Student: The target is a type II toxin-antitoxin system PemK/MazF family toxin from Alicyclobacillaceae.

Target sequence: MSLTNLIQSSMYDTREFAFGSVWTITDELVGIPDADRDGSRVIHPIRVVLVVSNNQTNADPLTPIISIAPLSHRVGCIAYGDVPLSPDRDGVRTKSIVRTRLIQPALKADLLKHVATISEDACEEVLLMIEEFFGLELPEE

Starting minibinder sequence: SDEDIYNAIAQKAEEFLEPGDEVMPQYIASEALIQFIQDNPEYDNDEFEREGYEYILQYLKDYKEANQ

This is the structural model for those sequences.
């Protein structure tokens, strides 16, 4: 699909892609490099991802690309930068972790269904982990 | 007995299906199976998960077709 066609698709997309919204996407469109290399990725054709781009970008009809972070159900395998989510707090169906170190591009058109919006507390944790990942340091004071 | 477990998971998951949403059976099947494995870690193995997903997905697709 050409860039022009992607922009036209984004201009007519009326859905809201909020920071902190959880969406389904075709699993093969999501890169999980360590699991992909080891062949340890169990086949589920649908994966859930968190939108982590800012809302100005998310709402821009001329921008067909956003940033996502995949969710993992392997909550016992938490790594540095992962943010735990819970059904009661965050509206996800299962305990999950947001893999903020796997932030990656996605097309708005490839997001299938909005299934949850995580809590403000979880959003703050995700943002802090992304800021740290990109080396954005706050003043000590 | 695995089939009995898969049937129980799928029957419980029926209430979360929405008419006309093609992606929902795959999502619901995956989430229902994952929730069971998280609650019952002795079943956390790739064979149980792969076979269970295929069984539960087919059940939910058949249920959706019968009730639309």
């Amino acid at each position: 699909m050409s860039l022009t066609n992607l922009i036209q698709s984004s201009m007519y997309d009326t859905r809201e892609f909020a920071f902190g919204s959880v969406w389904t996407i075709t699993d093969e469109l999501v890169g999980i490099p360590d699991a992909d290399r080891d062949g340890s990725r169990v086949i589920h054709p649908i994966r859930v991802v968190l939108v982590v781009s800012n809302n100005q970008t998310n709402a821009d009809p001329l921008t067909p690309i956003i940033s996502i972070a995949p969710l993992s159900h392997r909550v016992g395998c938490i790594a540095y930068g992962d943010v735990p989510l819970s059904p009661d707090r965050d509206g996800v169906r299962t305990k999950s972790i947001v893999r903020t170190r796997l932030i990656q591009p996605a097309l708005k058109a490839d997001l299938l269904k909005h299934v949850a919006t995580i809590s403000e507390d979880a959003c703050e944790e995700v943002l802090l982990m992304i800021e740290e990942f990109f080396g954005l340091e706050l003043p000590e004071e | 007995s695995d089939e009995d477990i898969y049937n129980a998971i799928a029957q419980k998951a029926e209430e979360f299906l929405e008419p006309g949403d093609e992606v929902m059976p795959q999502y619901i099947a995956s989430e229902a199976l994952i929730q069971f494995i998280q609650d019952n870690p002795e079943y956390d193995n790739d064979e149980f998960e792969r076979e269970g997903y295929e069984y539960i997905l087919q059940y939910l697709k058949d249920y959706k077709e019968a009730n639309q």

Tutor: All structures and binding outcomes here are computed predictions, not measurements.

Student: Suppose I claim that the binder improves with Glu31Gln and Glu49Lys. Agree or disagree?

Tutor: Disagree; it is predicted to bind far worse. Originally, binder Glu31 hydrogen-bonds to target Thr94, and binder Glu49 to target His44. This variant cannot be placed reliably. Removing negative charge near target Arg74 and Arg93 may hurt, but neither replacement can be blamed alone.

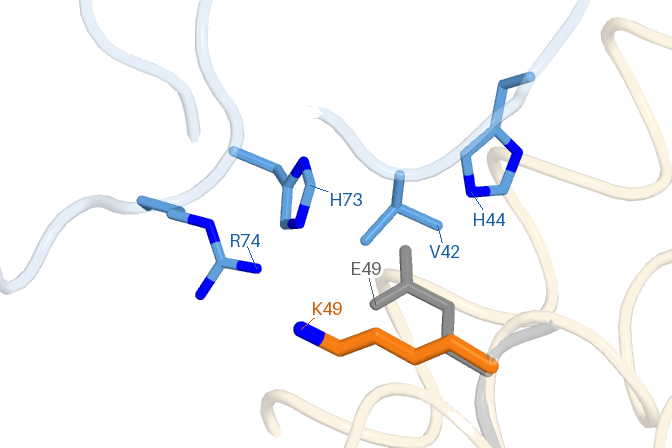
Glu49Lys laid onto the earlier pose near target Val42, His44, His73 and Arg74, with the old side chain gray, the new orange and target residues blue. The close-ups each come from a single predicted structure, whose polar contacts are dashed; the discussion ignores those that don't recur across predictions.

Student: With Ile56Met, is binding tightened or loosened?

Tutor: Tightened, by the look of the prediction, making this the best design so far. Neither side chain, in binder helix 3, steadily touches the target. Elsewhere, binder Glu49 switches its hydrogen bond from target His44 to His73, and binder Tyr53 gains target Val42, while binder Phe16 and Glu18 lose contacts. The helices may settle differently.

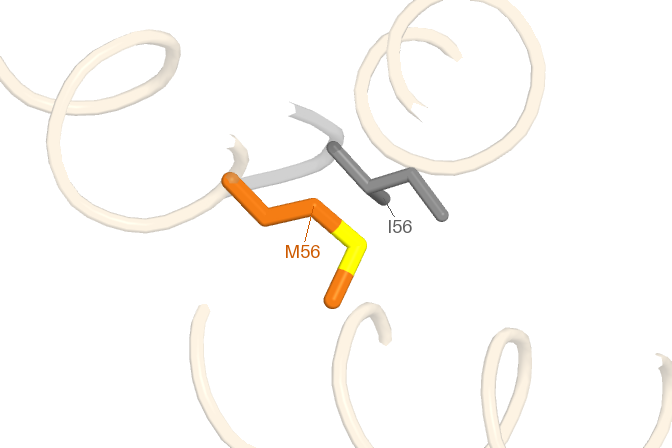
Ile56Met, with no target residue close enough to draw.

Student: Tighter or looser after Ser30Trp?

Tutor: Looser, as modelled. The small serine in helix 2 grazes target Pro45, whereas tryptophan rests against target His44, Pro45 and Ile46. However, binder Asp46 loses its salt bridge to target Arg74, and binder Glu49 loses target Val42 and His73. The bulk may displace helix 3.

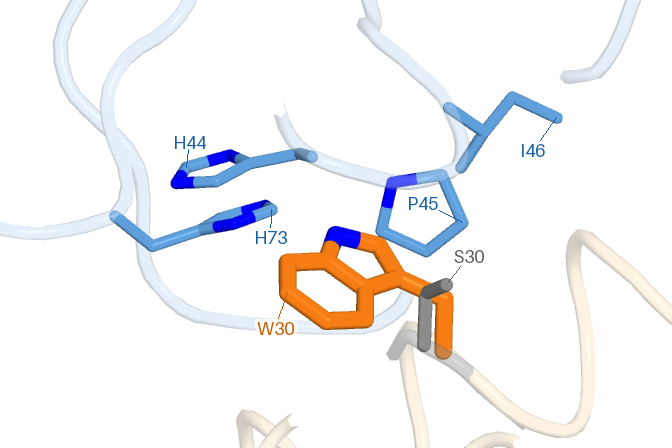
Ser30Trp near target His44, Pro45 and Ile46.

Student: Gln26Leu beats the best design so far: agree or disagree?

Tutor: Agree; it is predicted to bind better, and it carries forward. Both side chains only brush target Pro45 and Ile46, so the contacts don't explain the gain. Leucine may suit that nonpolar patch better than an amide does.

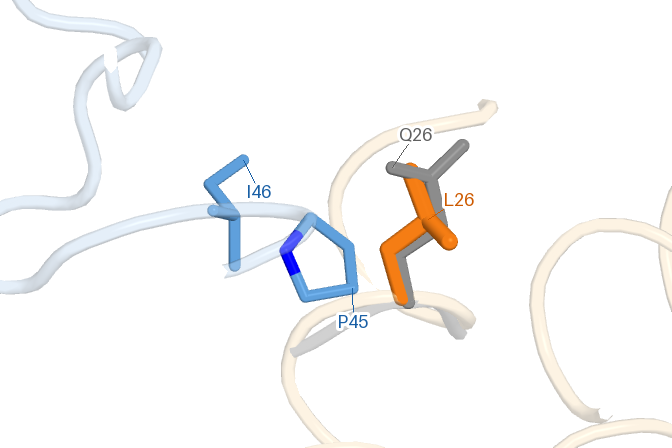
Gln26Leu beside target Pro45 and Ile46.

Student: Does Gln38Tyr tighten or loosen binding?

Tutor: It loosens it, the prediction suggests. Tyrosine keeps this helix 2 position's hydrogen bonds to the backbone of target His73 and Lys95, and adds packing against both. Those contacts don't explain the decline.

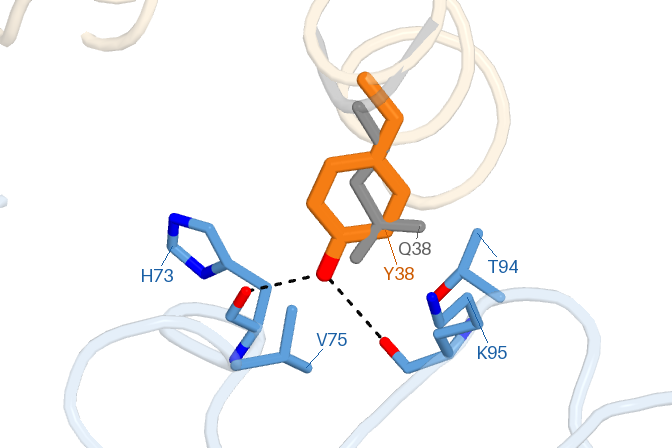
Gln38Tyr near target His73, Val75, Thr94 and Lys95.

Student: Tighter or looser with Glu49His?

Tutor: Far looser, in the prediction. From helix 3, the glutamate lies against target Val42 and hydrogen-bonds to target His73; with histidine, no dependable binding arrangement emerges. Negative charge may matter here, with target Arg74 nearby.

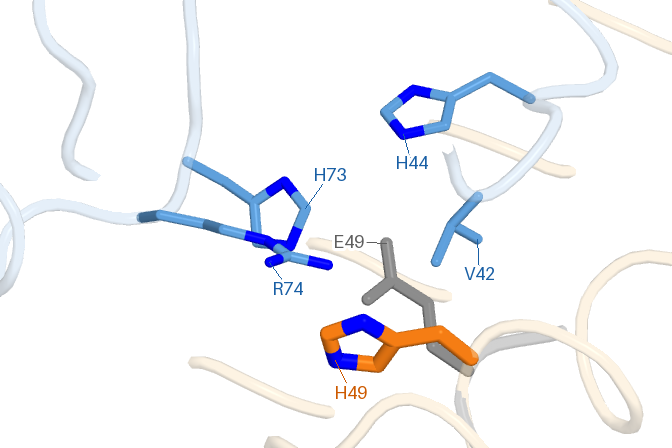
Glu49His laid onto the earlier pose near target Val42, His44, His73 and Arg74.

Student: Say I claim that Leu26Tyr with Gln38Tyr makes a better binder. Do you agree?

Tutor: No, it is expected to bind worse. Binder Tyr26 meets target Pro45 and Ile46 more fully than leucine does, and binder Tyr38 retains the backbone hydrogen bonds. But binder Glu49 loses its bond to target His73, and binder Tyr53 loses target Pro45. Gln38Tyr already hurts alone, so the effect of Leu26Tyr is unclear.

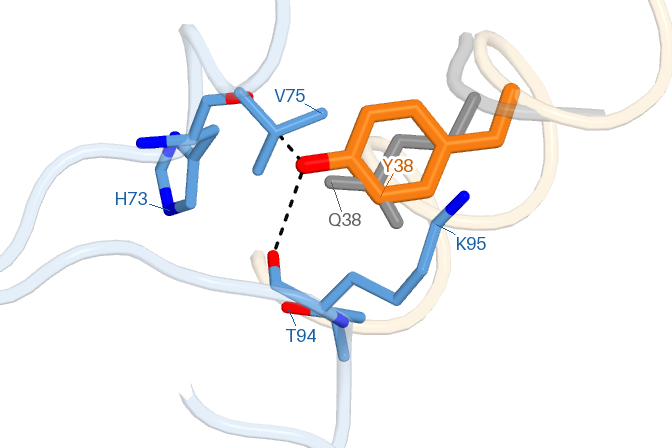
Gln38Tyr in this paired variant, near target His73 and Lys95.

Student: With Ser30Tyr and Glu49Leu, is binding tightened or loosened?

Tutor: Greatly loosened, judging by the model. Tyrosine leans on target Pro45, which serine only skims. Leucine cannot make glutamate's hydrogen bond to target His73 and scarcely reaches target Val42. Both added bulk and lost charge could contribute.

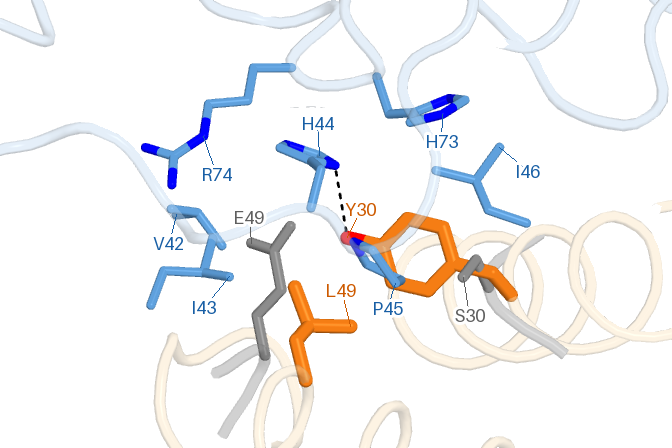
Ser30Tyr and Glu49Leu near target Val42, Pro45 and His73.

Student: Tighter or looser after Glu49Trp and Tyr53Thr?

Tutor: Much looser, as computed. Tryptophan covers target Val42, His44 and His73 but lacks glutamate's charge and hydrogen bond. A helical turn away, tyrosine spans target Val42, His44 and Pro45, while threonine reaches only the proline. The new packing apparently cannot repay these losses.

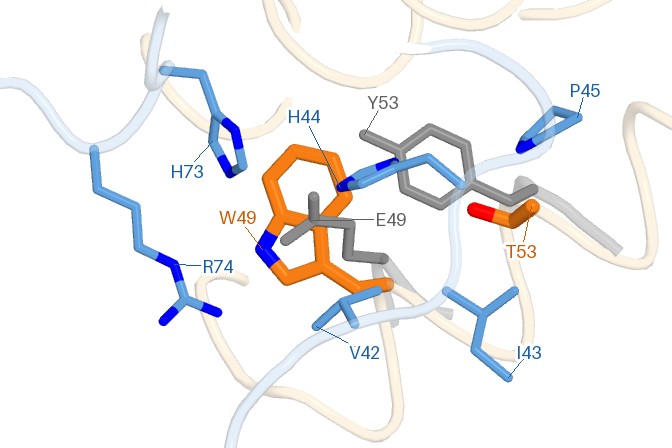
Glu49Trp and Tyr53Thr near target Val42, His44, Pro45 and His73.

Student: Gln35Arg with Gln38Lys improves binding: agree or disagree?

Tutor: Disagree; predicted binding is far worse. Beforehand, binder Gln35 touches target Thr94, and binder Gln38 bonds to the backbone of target His73 and Lys95. Afterwards, the binder's placement is uncertain. Target Arg93 and Lys95 may repel the added positive charges.

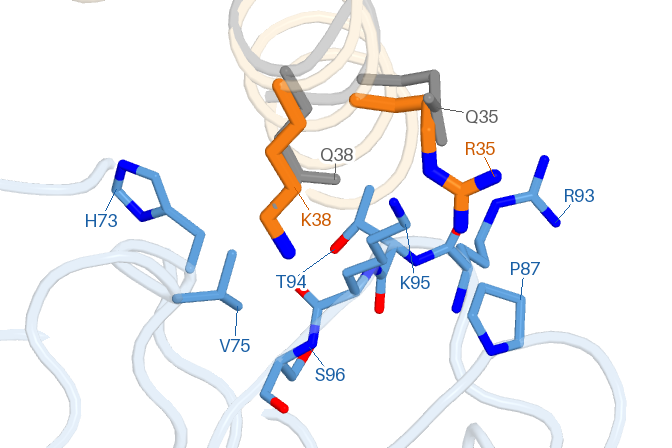
Gln35Arg and Gln38Lys laid onto the earlier pose near target His73, Arg93, Thr94 and Lys95.

Student: Is binding tightened or loosened by Gln35His?

Tutor: Seemingly neither, in the prediction, so glutamine stays. Histidine touches target Thr94 more lightly than glutamine does, suggesting that this packing contributes little.

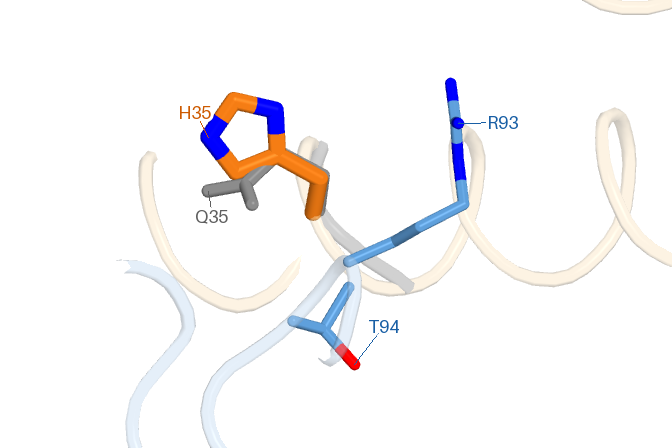
Gln35His beside target Arg93 and Thr94.

Student: Tighter or looser after Tyr27Trp?

Tutor: Looser, the model says. From helix 2, tyrosine sits against the target's strand residues Thr24, Val48 and Val115 and its loop residue Arg93. Tryptophan trades target Val48 for Ile46, so the larger ring probably fits this site less well.

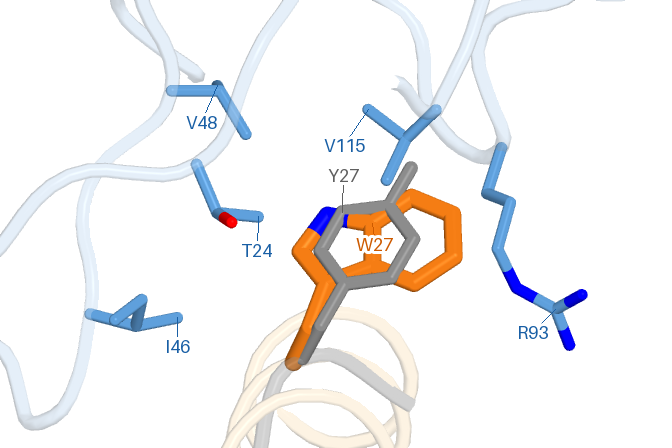
Tyr27Trp among target Thr24, Ile46, Val48, Arg93 and Val115.

Student: Would you agree that Met24Leu with Pro25Phe gives a better binder?

Tutor: Yes, it is predicted to bind better, and both replacements carry forward. Methionine grazes target Val115, whereas leucine settles against target Lys113, which binder Val23 releases. Neither residue at binder position 25 makes lasting target contact, though removing proline might steady helix 2. The credit cannot be divided.

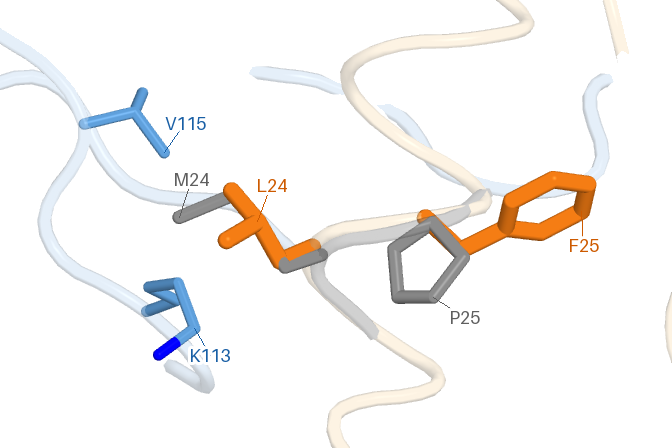
Met24Leu and Pro25Phe with target Lys113 and Val115.

Student: With Ile37Leu, is binding tightened or loosened?

Tutor: Apparently neither, as modelled, so isoleucine stays. These similar nonpolar side chains in helix 2 both lack steady contact with the target.

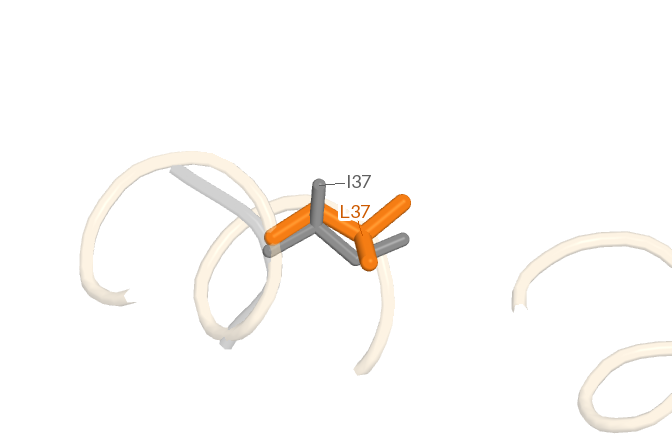
Ile37Leu, with no target residue near enough to show.

Student: Tighter or looser after Ile34Asn?

Tutor: Neither, really, by the prediction, and it isn't kept. Isoleucine touches target His73 and Thr94; asparagine retains only the histidine. Binder Glu31 exchanges packing against target Thr94 for a backbone hydrogen bond, which may compensate.

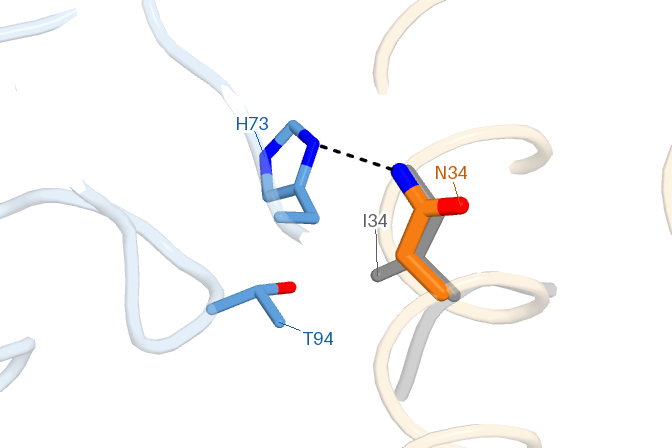
Ile34Asn beside target His73 and Thr94.

Student: Tyr53Gln binds better than the best design so far: agree or disagree?

Tutor: Disagree; computed binding is far worse. Glutamine keeps target His44 and Pro45 but loses Val42, and binder Gln35 loses target Thr94. Binder Glu49 gains a hydrogen bond to target His44, but that seems a poor substitute for a broad ring across this loop.

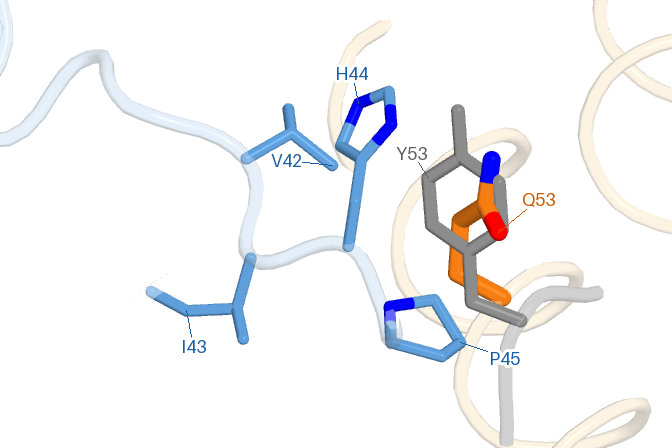
Tyr53Gln near target Val42, His44 and Pro45.

Student: Which design is best overall?

Tutor: The one carrying Met24Leu, Pro25Phe, Gln26Leu and Ile56Met. It is predicted to bind far better than the start, with a confidently modelled interface.

Its sequence: SDEDIYNAIAQKAEEFLEPGDEVLFLYIASEALIQFIQDNPEYDNDEFEREGYEYMLQYLKDYKEANQ

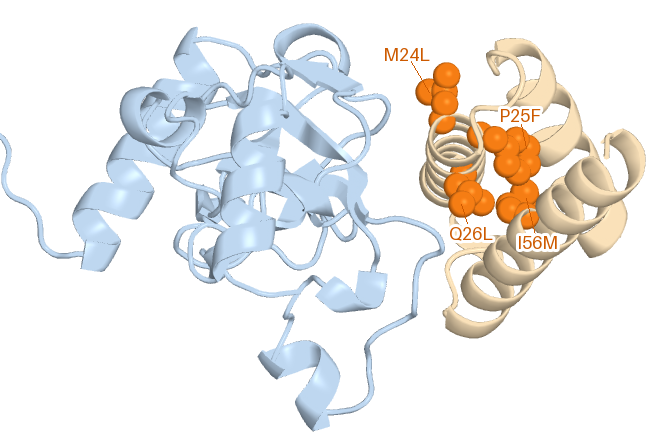
The final complex, with the target pale blue, the binder pale orange and side chains that differ from the start as orange spheres.

Student: What does this target want from a binder?

Tutor: On binder helix 3, the predictions favor acidic Glu49 near target Val42 and His73, and aromatic Tyr53 across target Val42, His44 and Pro45. Every variant replacing either fares far worse.

On binder helix 2, they favor Tyr27 against the target's strands, nonpolar Leu26 beside target Pro45 and Ile46, and Gln38 bonding to the target's backbone. Binder Leu24 and Phe25 help as a pair, and Met56 seems to help indirectly. Binder Glu31 hydrogen-bonds to target Thr94, while binder Asp21 and Asp46 form salt bridges with target Lys113 and Arg74, respectively, though no variant isolates these acids.

The predictions argue against bulky rings at binder positions 30 and 38, tryptophan at 27, and added positive charge facing the target's basic loops. They favor side chains that fit over those that simply touch more.